Mutations in a helical minibinder against a Woesearchaeota nucleotidyltransferase domain-containing protein

The binder covered a largely helical surface, rich in aromatic side chains and flanked by charged ones, on a nucleotidyltransferase domain-containing protein from a Candidatus Woesearchaeota archaeon. All structures and mutation effects described here were inferred by computation, not measured.

Target sequence: MDINKVKRIARKYHLRILIMFGSQVQGKTHKESDLDLAFYPSTKIDEEKLLQELMDLFKRADIDLINLKTTHNHSVRYEILSTGKVLFEAEKGLKSKMEWHSYFDFVDFKKYYDLRSKLLDKKIEEMTAN

Starting binder sequence: MDEIEELFEMMDELVEKMAAIKAAVKENEDLDSEVFKELRAVFNVLFKQFKELYKKLEKLVEEQQ

The two are predicted to dock like this:
């Protein structure tokens, strides 16, 4: 893989980070494993053209490309940032900073609040039943 | 029920502290890396305590079905 070509693509498409993740990084050998890439753009970009240039760079058509800025799945974003291999960073340590931000987003308390609300409702029903 | 109520009080306090850390991180995207490391360390301690209490809460709720 040509590091200079990676840098040119990342700068052309204004990427803050480019990460390889999934089975390719974790050493799991699965015959049908796609090349999983994730990116974080600093501005709106043509993702289809980015995908095509990445396919040319890696000489593969089986690339699964995820936009870390727009994905709504906090657990996937955190997993990618915490386990992925950095191919490009616009600033030293950017992956680490993004990982910390994604960790805080990933941890939420909805399940706890839902359980607490449910138990409170049950208690109120018991107190008002005759 | 006192045990469940006590757990709620302890867990609410932990959640409030963790929520404050999350808000501080989101408000200050340019926080220094040392500050991030310290906030993450504190958050992890709080979250570990929260998870332990949550498991205890689930058991108590199941026992009182």
């Amino acid at each position: 893989m040509d590091i200079n070509k990676v840098k040119r693509i990342a700068r052309k498409y204004h990427l803050r980070i480019l990460i390889m993740f999934g089975s390719q990084v974790q050493g799991k050998t699965h015959k049908e494993s796609d090349l999983d890439l994730a990116f974080y753009p600093s501005t709106k970009i043509d993702e289809e053209k980015l995908l095509q240039e990445l396919m040319d760079l890696f000489k593969r058509a089986d690339i699964d490309l995820i936009n870390l800025k727009t994905t709504h799945n906090h657990s996937v974003r955190y997993e990618i940032l915490s386990t992925g291999k950095v191919l490009f960073e616009a600033e030293k340590g950017l992956k680490s900073k993004m990982e910390w931000h994604s960790y805080f987003d990933f941890v939420d308390f909805k399940k706890y609040y839902d359980l607490r609300s449910k138990l409170l409702d049950k208690k109120i029903e018991e107190m008002t039943a005759n | 029920m006192d045990e469940i109520e006590e757990l709620f009080e302890m867990m609410d306090e932990l959640v409030e502290k963790m929520a404050a850390i999350k808000a501080a991180v989101k408000e200050n995207e340019d926080l220094d890396s040392e500050v991030f490391k310290e906030l993450r360390a504190v958050f992890n301690v709080l979250f570990k305590q929260f998870k332990e209490l949550y498991k205890k809460l689930e058991k108590l709720v199941e026992e009182q079905q």

The binder had 65 residues, so every residue numbered higher than that belongs to the target. Binder helix 1 ran from the target's Lys123 past Tyr112 and Phe109 to Phe104, and helix 2 returned from Trp100 past Tyr103 to Leu115 and Leu119. Each design was built on and compared with the template, meaning the best design up to that point.

The predicted effect of F8W/M11K/L57M was weaker binding, and the template was kept. Binder Phe8, Met11 and Leu57 had all packed around the target's Tyr112, and the variant could not be placed with confidence. A bulkier ring or a charge beside that tyrosine may have been unwelcome, but the mutations were not separated.

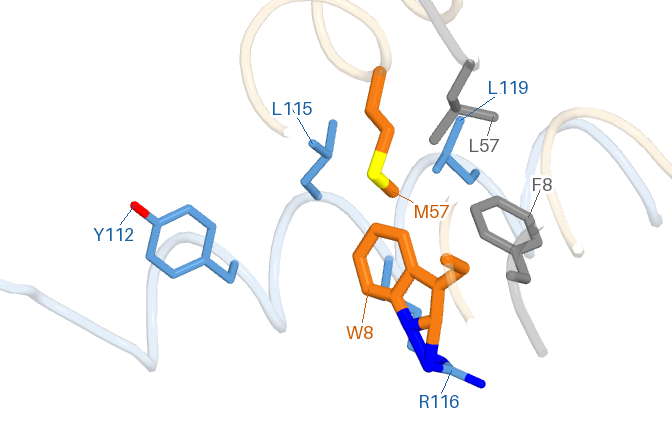
F8W and L57M near target Tyr112, Leu115, Arg116 and Leu119, with old side chains gray, new ones orange and target residues blue. In every panel, a dashed line is a polar contact in that particular model; the description keeps to bonds found in a majority of the models.

With N44K/F47M, binding was expected to increase greatly, and this design became the template. On helix 2, Lys44 preserved the hydrogen bond Asn44 had made to the target's Tyr103 and also lay against it. Phe47 had touched only Val107, whereas Met47 reached Tyr78, Tyr103 and Phe106 as well. The longer, flexible chains probably fitted around Tyr103 better, though the credit belonged to the pair.

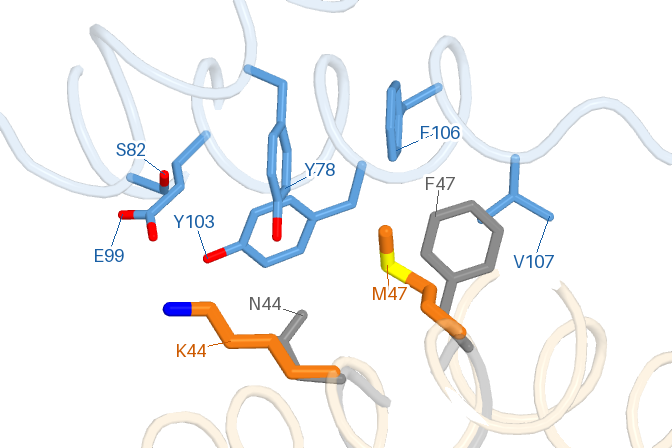
F47M and N44K near target Tyr78, Tyr103, Phe106 and Val107, with the old binder laid onto the new pose.

Incorporating R40W was predicted to reduce affinity sharply. Binder Arg40 had rested on the target's Trp100 and Tyr103 and formed a salt bridge with Glu99. Tryptophan could not supply that charge and may have been too bulky, and no reliable pose emerged.

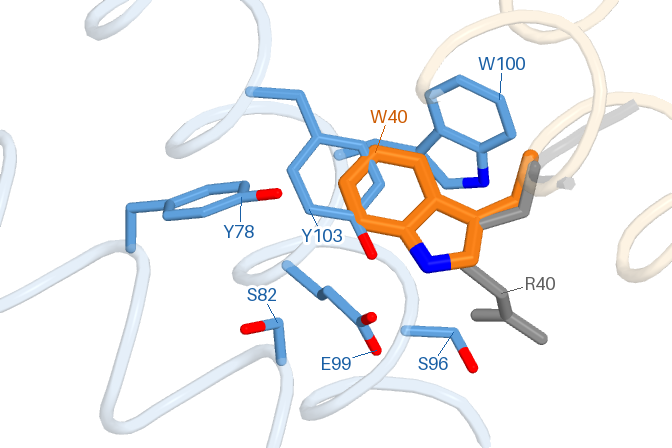
R40W near target Glu99, Trp100 and Tyr103, with the variant laid onto the earlier pose.

R40F/Y54F was evaluated next, and the computed call was strongly unfavorable. This design also lacked a dependable pose. It gave up the Arg40 salt bridge along with the hydroxyl of binder Tyr54, a residue that had packed against the target's Lys111, Tyr112 and Leu115. Either loss could have contributed.

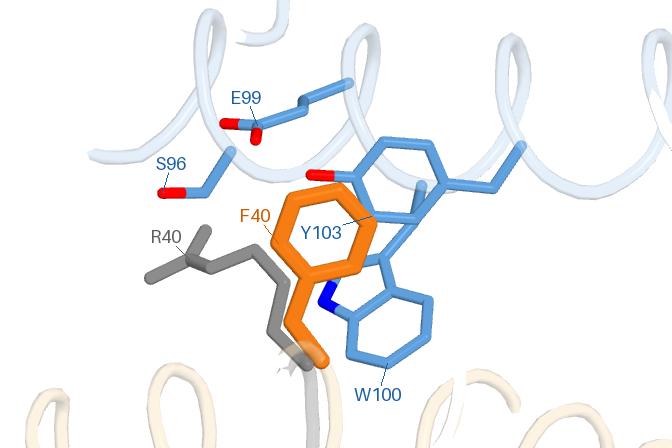
R40F near target Glu99, Trp100 and Tyr103, with the variant laid onto the earlier pose.

The predicted effect of F8L was stronger binding, and the mutation was carried forward. On helix 1, Leu8 retained the backbone hydrogen bond to the target's Tyr112 and the contact with Leu119. It packed against Tyr112 in place of Arg116, which binder Asp12 now leaned on. A smaller hydrophobic side chain seemed to fit this corner better.

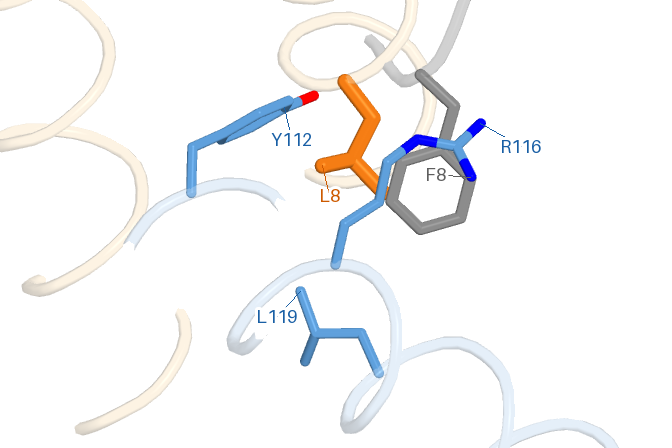
F8L near target Tyr112, Arg116 and Leu119.

With F36L/R40F, binding was expected to stay level, so the template stood. Binder Phe36 had only grazed the target's Trp100, while Leu36 settled against Lys97, Trp100 and His101. Phe40 kept the arginine's contacts with Trp100 and Tyr103 and added Phe104. Binder Ile21 and Val25 lost touch with Trp100, however, so gains and losses may have cancelled.

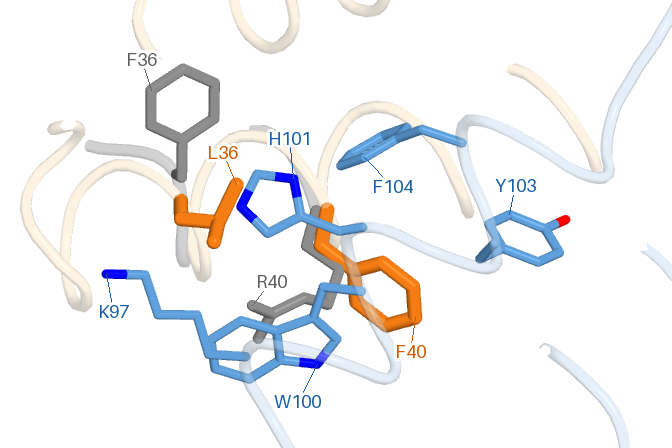
R40F and F36L near target Lys97, Trp100, His101, Tyr103 and Phe104, with the old binder laid onto the new pose.

Incorporating A19K/K26F was predicted to lower affinity substantially. Both helix 1 positions had contributed little contact. Lys19 now hydrogen-bonded to the target's Tyr113 and Phe26 reached His101, but binder Val15 came away from Tyr113, and Leu31 from Lys97 and Trp100. New contacts at the margin apparently came at the expense of established packing.

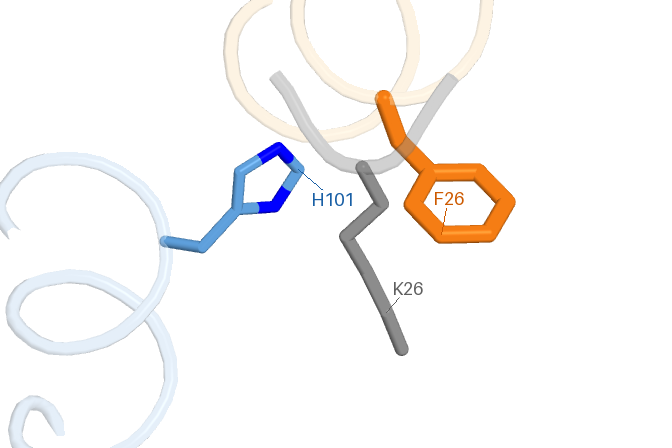
K26F near target His101, with the old binder laid onto the new pose.

For R40F alone, the computed call was strongly unfavorable. Phe40 touched the target's Trp100 and Tyr103 just as arginine had, but binder Val15, Met18 and Leu31 each lost packing. Since F36L/R40F had held level on the same template, Leu36 evidently offset the cost of Phe40, perhaps by leaving more room around Trp100.

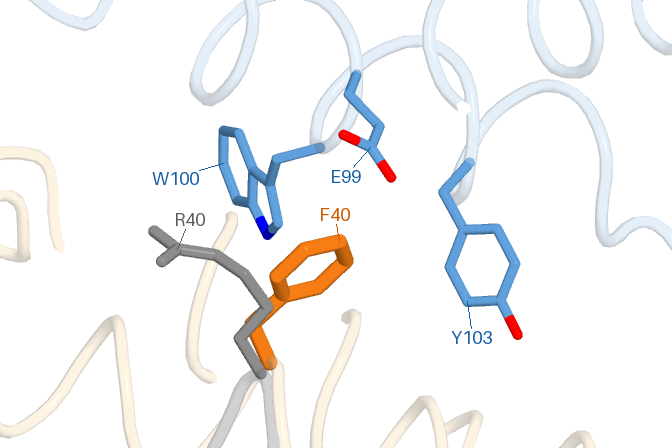
R40F near target Glu99, Trp100 and Tyr103, with the old binder laid onto the new pose.

The modelled effect of F36H was that binding weakened. His36 made a hydrogen bond to the target's Trp100, which Phe36 had hardly reached, but binder Leu31 lost its hold on Lys97 and Trp100. The polar contact seemed a poor exchange for that hydrophobic cover.

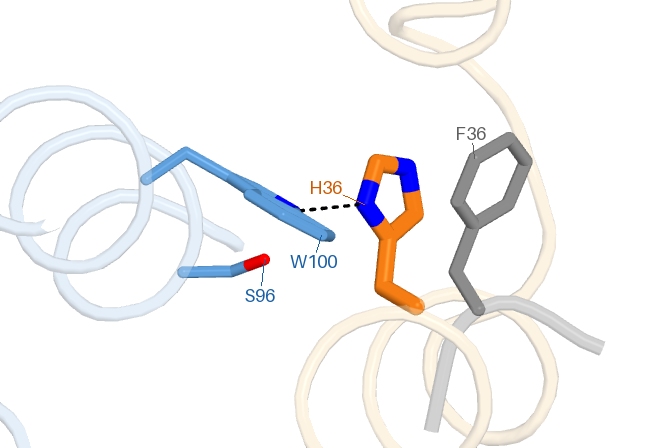
F36H near target Ser96 and Trp100.

With M18R/Y54N, binding was expected to fall steeply. Binder Met18 had lain on the target's Val107 and Phe109. Arg18 kept Phe109 but left Val107 for Phe104, hydrogen-bonding to its backbone. The short Asn54 scarcely reached Lys111 and Tyr112 and lost Leu115 entirely. Both mutations put polar groups on largely hydrophobic surface, a plausible source of the decline.

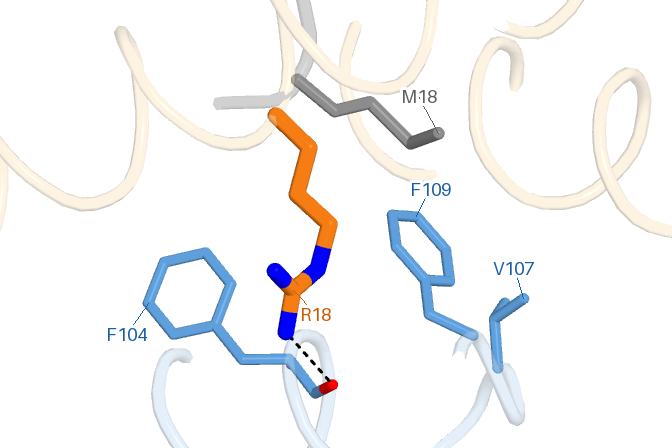
M18R near target Phe104, Val107 and Phe109.

Incorporating F36L/R40F/M47N was predicted to boost affinity, and all three mutations entered the template. Leu36 and Phe40 again gathered around the target's Trp100. Asn47 gave up the broad packing of methionine, keeping Val107 and making a hydrogen bond to Tyr103. Because F36L/R40F had been neutral, M47N supplied the gain in this background, possibly by giving that tyrosine a compact polar partner.

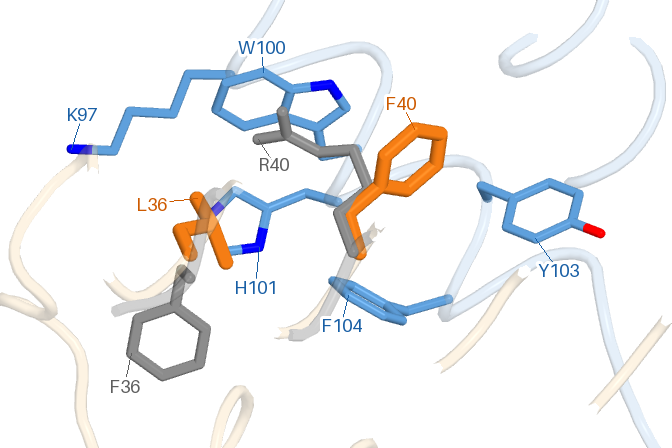
R40F and F36L near target Lys97, Trp100, His101, Tyr103 and Phe104, with the old binder laid onto the new pose.

The computed call on F43L/Y54M was favorable, and this design became the template. Leu43 kept the phenylalanine's contacts with the target's Tyr103, Phe104 and Val107, while Met54 held Tyr112 and Leu115 and added Lys111. Nearby, binder Leu39 reached Phe104 and Leu57 reached Tyr112. Slimmer side chains may have let helix 2 seat more snugly, though neither mutation was tested alone.

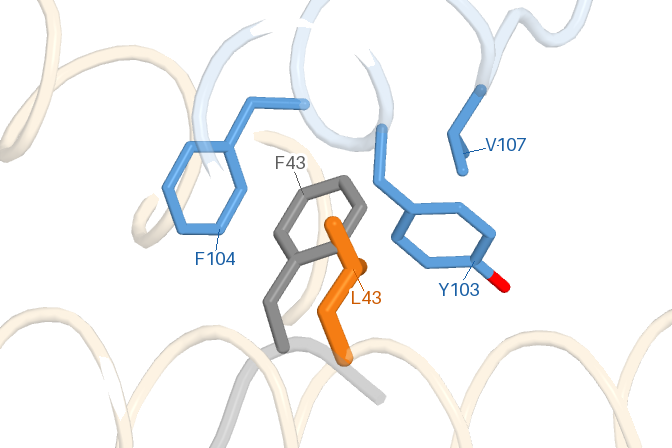
F43L near target Tyr103, Phe104 and Val107.

The predicted effect of F40I/L57F was much weaker binding. Ile40 stayed on the target's Trp100 and Phe104 but lost Tyr103. Phe57 extended beyond Tyr112 and Leu115 to Arg116 and Leu119, while binder Leu8 lost Leu119. The branched isoleucine may have covered too little, or the new ring may have crowded its neighbor.

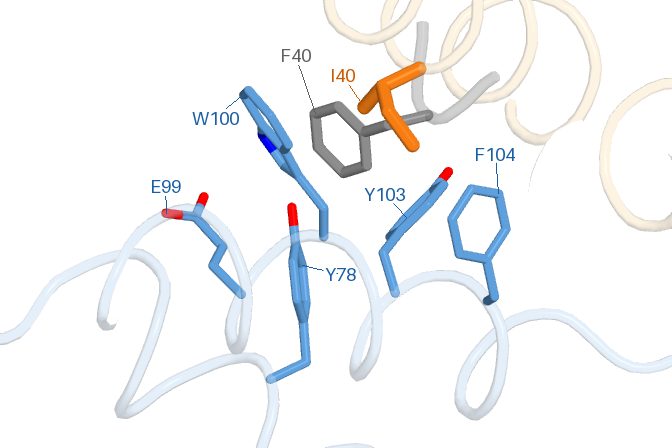
F40I near target Trp100, Tyr103 and Phe104.

With K37Y/F40N, binding was expected to decrease markedly. Binder Lys37 had packed on the target's Trp100, and Phe40 had spanned Trp100, Tyr103 and Phe104. The variant's placement was too uncertain to read contacts from, although a small amide would be unlikely to cover those rings.

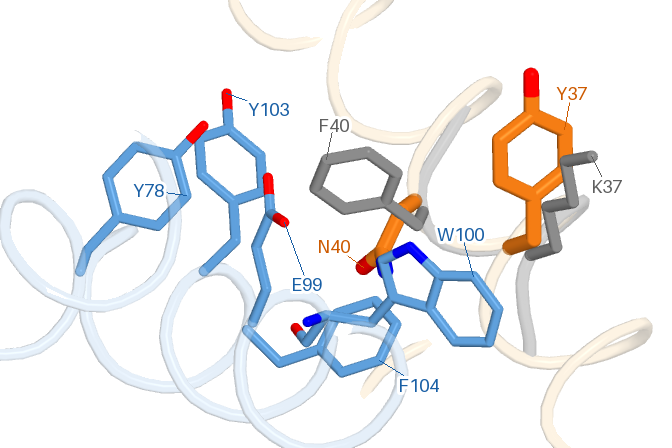
F40N and K37Y near target Trp100, Tyr103 and Phe104, with the variant laid onto the earlier pose.

Incorporating M54F was predicted to leave affinity about the same, and Met54 was retained. Phe54 met the same target residues, Lys111, Tyr112 and Leu115, though the salt bridge from binder Glu58 to Lys111 disappeared. The site appeared to accept either large hydrophobic side chain.

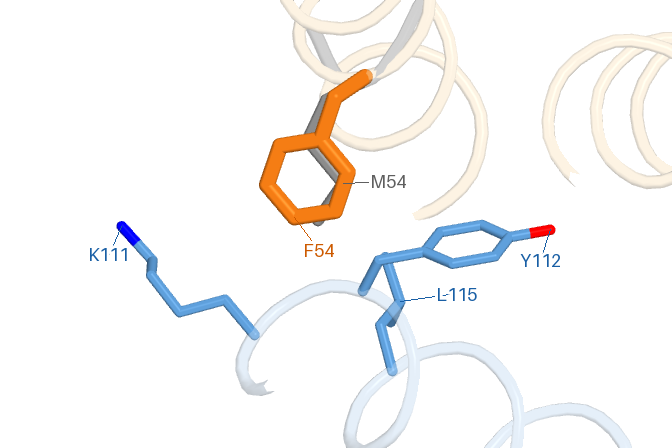
M54F near target Lys111, Tyr112 and Leu115.

K44M drew a strongly unfavorable computed call. Binder Lys44 had packed against the target's Tyr103, and with methionine the complex had no convincing pose. The two side chains are similar in reach, which suggested that the charged tip mattered, although the template's contacts did not show how.

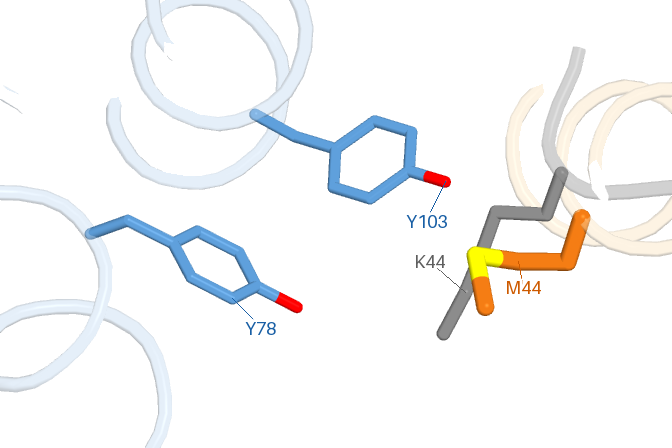
K44M near target Tyr78 and Tyr103.

The modelled effect of L8F/D12Y/F50S was a large loss of binding, and the pose was uncertain. The design undid the helpful F8L mutation and removed binder Asp12, which had hydrogen-bonded to the target's Tyr112 and formed a salt bridge with Arg116. It also took away the Phe50 ring that had covered Phe109 and Tyr112. The individual costs could not be separated.

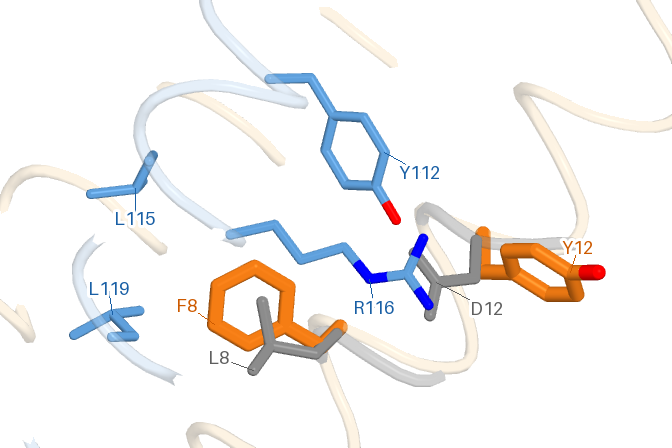
L8F and D12Y near target Tyr112, Leu115, Arg116 and Leu119.

With D12E/L39I, binding was expected to drop considerably. Glu12 kept the hydrogen bond to the target's Tyr112 but lost the Arg116 salt bridge. Ile39 no longer held Phe104, and neither did binder Ile21. Both mutations preserved chemical character, so side-chain length or branching probably mattered at one site or both.

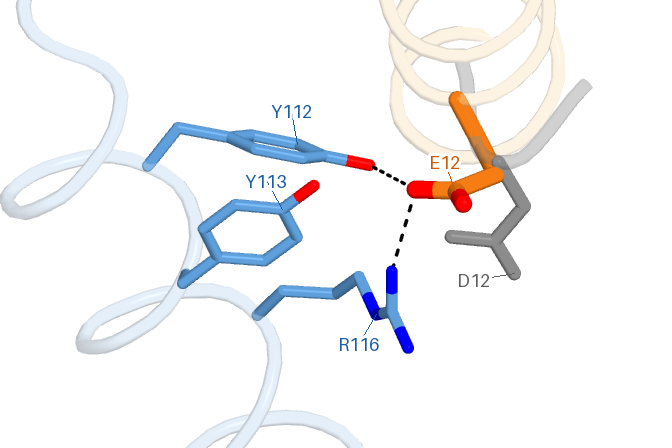
D12E near target Tyr112, Tyr113 and Arg116.

Incorporating M18F/E58D was predicted to reduce affinity greatly. Asp58 preserved the salt bridge to the target's Lys111, and Phe18 spread from Phe109 onto Phe104 and Val107. However, binder Lys22 lost its hydrogen bonds to the backbone of Phe104 and Val107, and Ile21 lost Phe104. The ring may have displaced these neighbors, though E58D could not be excluded as a cause.

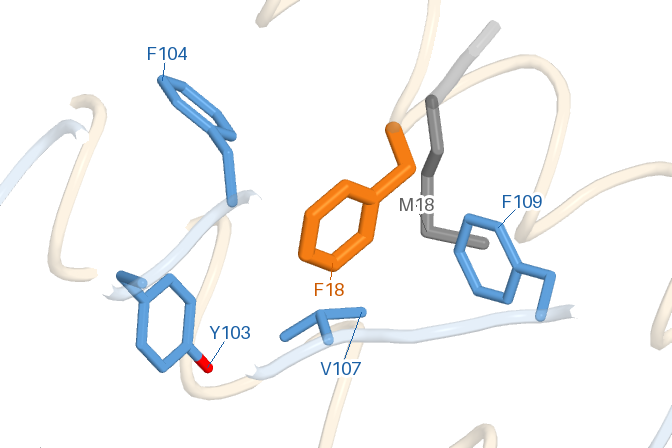
M18F near target Tyr103, Phe104, Val107 and Phe109.

The best design overall was therefore the template established by F43L/Y54M, which differed from the start by F8L/F36L/R40F/F43L/N44K/F47N/Y54M. It was predicted to bind far better than the starting binder, with a confidently modelled interface.

Final binder sequence: MDEIEELLEMMDELVEKMAAIKAAVKENEDLDSEVLKELFAVLKVLNKQFKELMKKLEKLVEEQQ

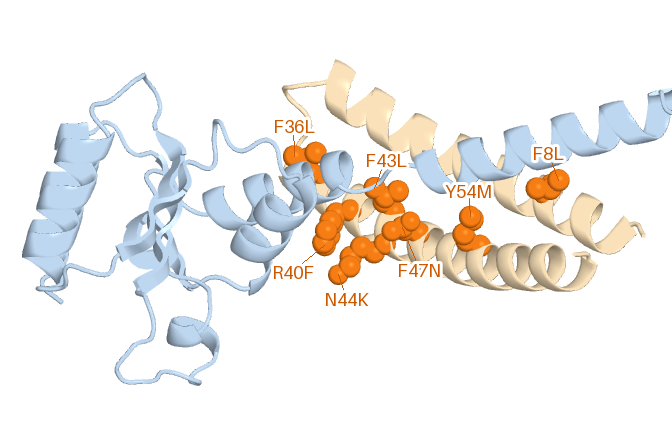
The final complex, with the target pale blue, the binder pale orange and the side chains that differ from the start as orange spheres.

Around the target's Trp100, Tyr103 and Phe104, the predictions favored leucines at binder positions 36, 39 and 43 surrounding Phe40, a ring that was tolerated only in designs with Leu36. Tyr103 was best served by Lys44 alongside it and a hydrogen bond from Asn47. At the Val107 and Phe109 loop, the preferred arrangement had Met18 and Phe50 covering the ring and Lys22 bonding to the target backbone. Around Tyr112 and Leu115, the predictions favored leucines at 8 and 57 and methionine or phenylalanine at 54, with Asp12 engaging both Tyr112 and Arg116.

The predictions disfavored tryptophan at 40, histidine at 36 and methionine at 44, each tested singly. Less certainly, because other mutations came with them, they argued against replacing Asp12 or Met18 and against small polar residues at 40, 50 or 54. Added bulk often made new contacts while disturbing existing ones, and the favored designs generally met this aromatic surface with moderately sized hydrophobic side chains and well-placed polar groups.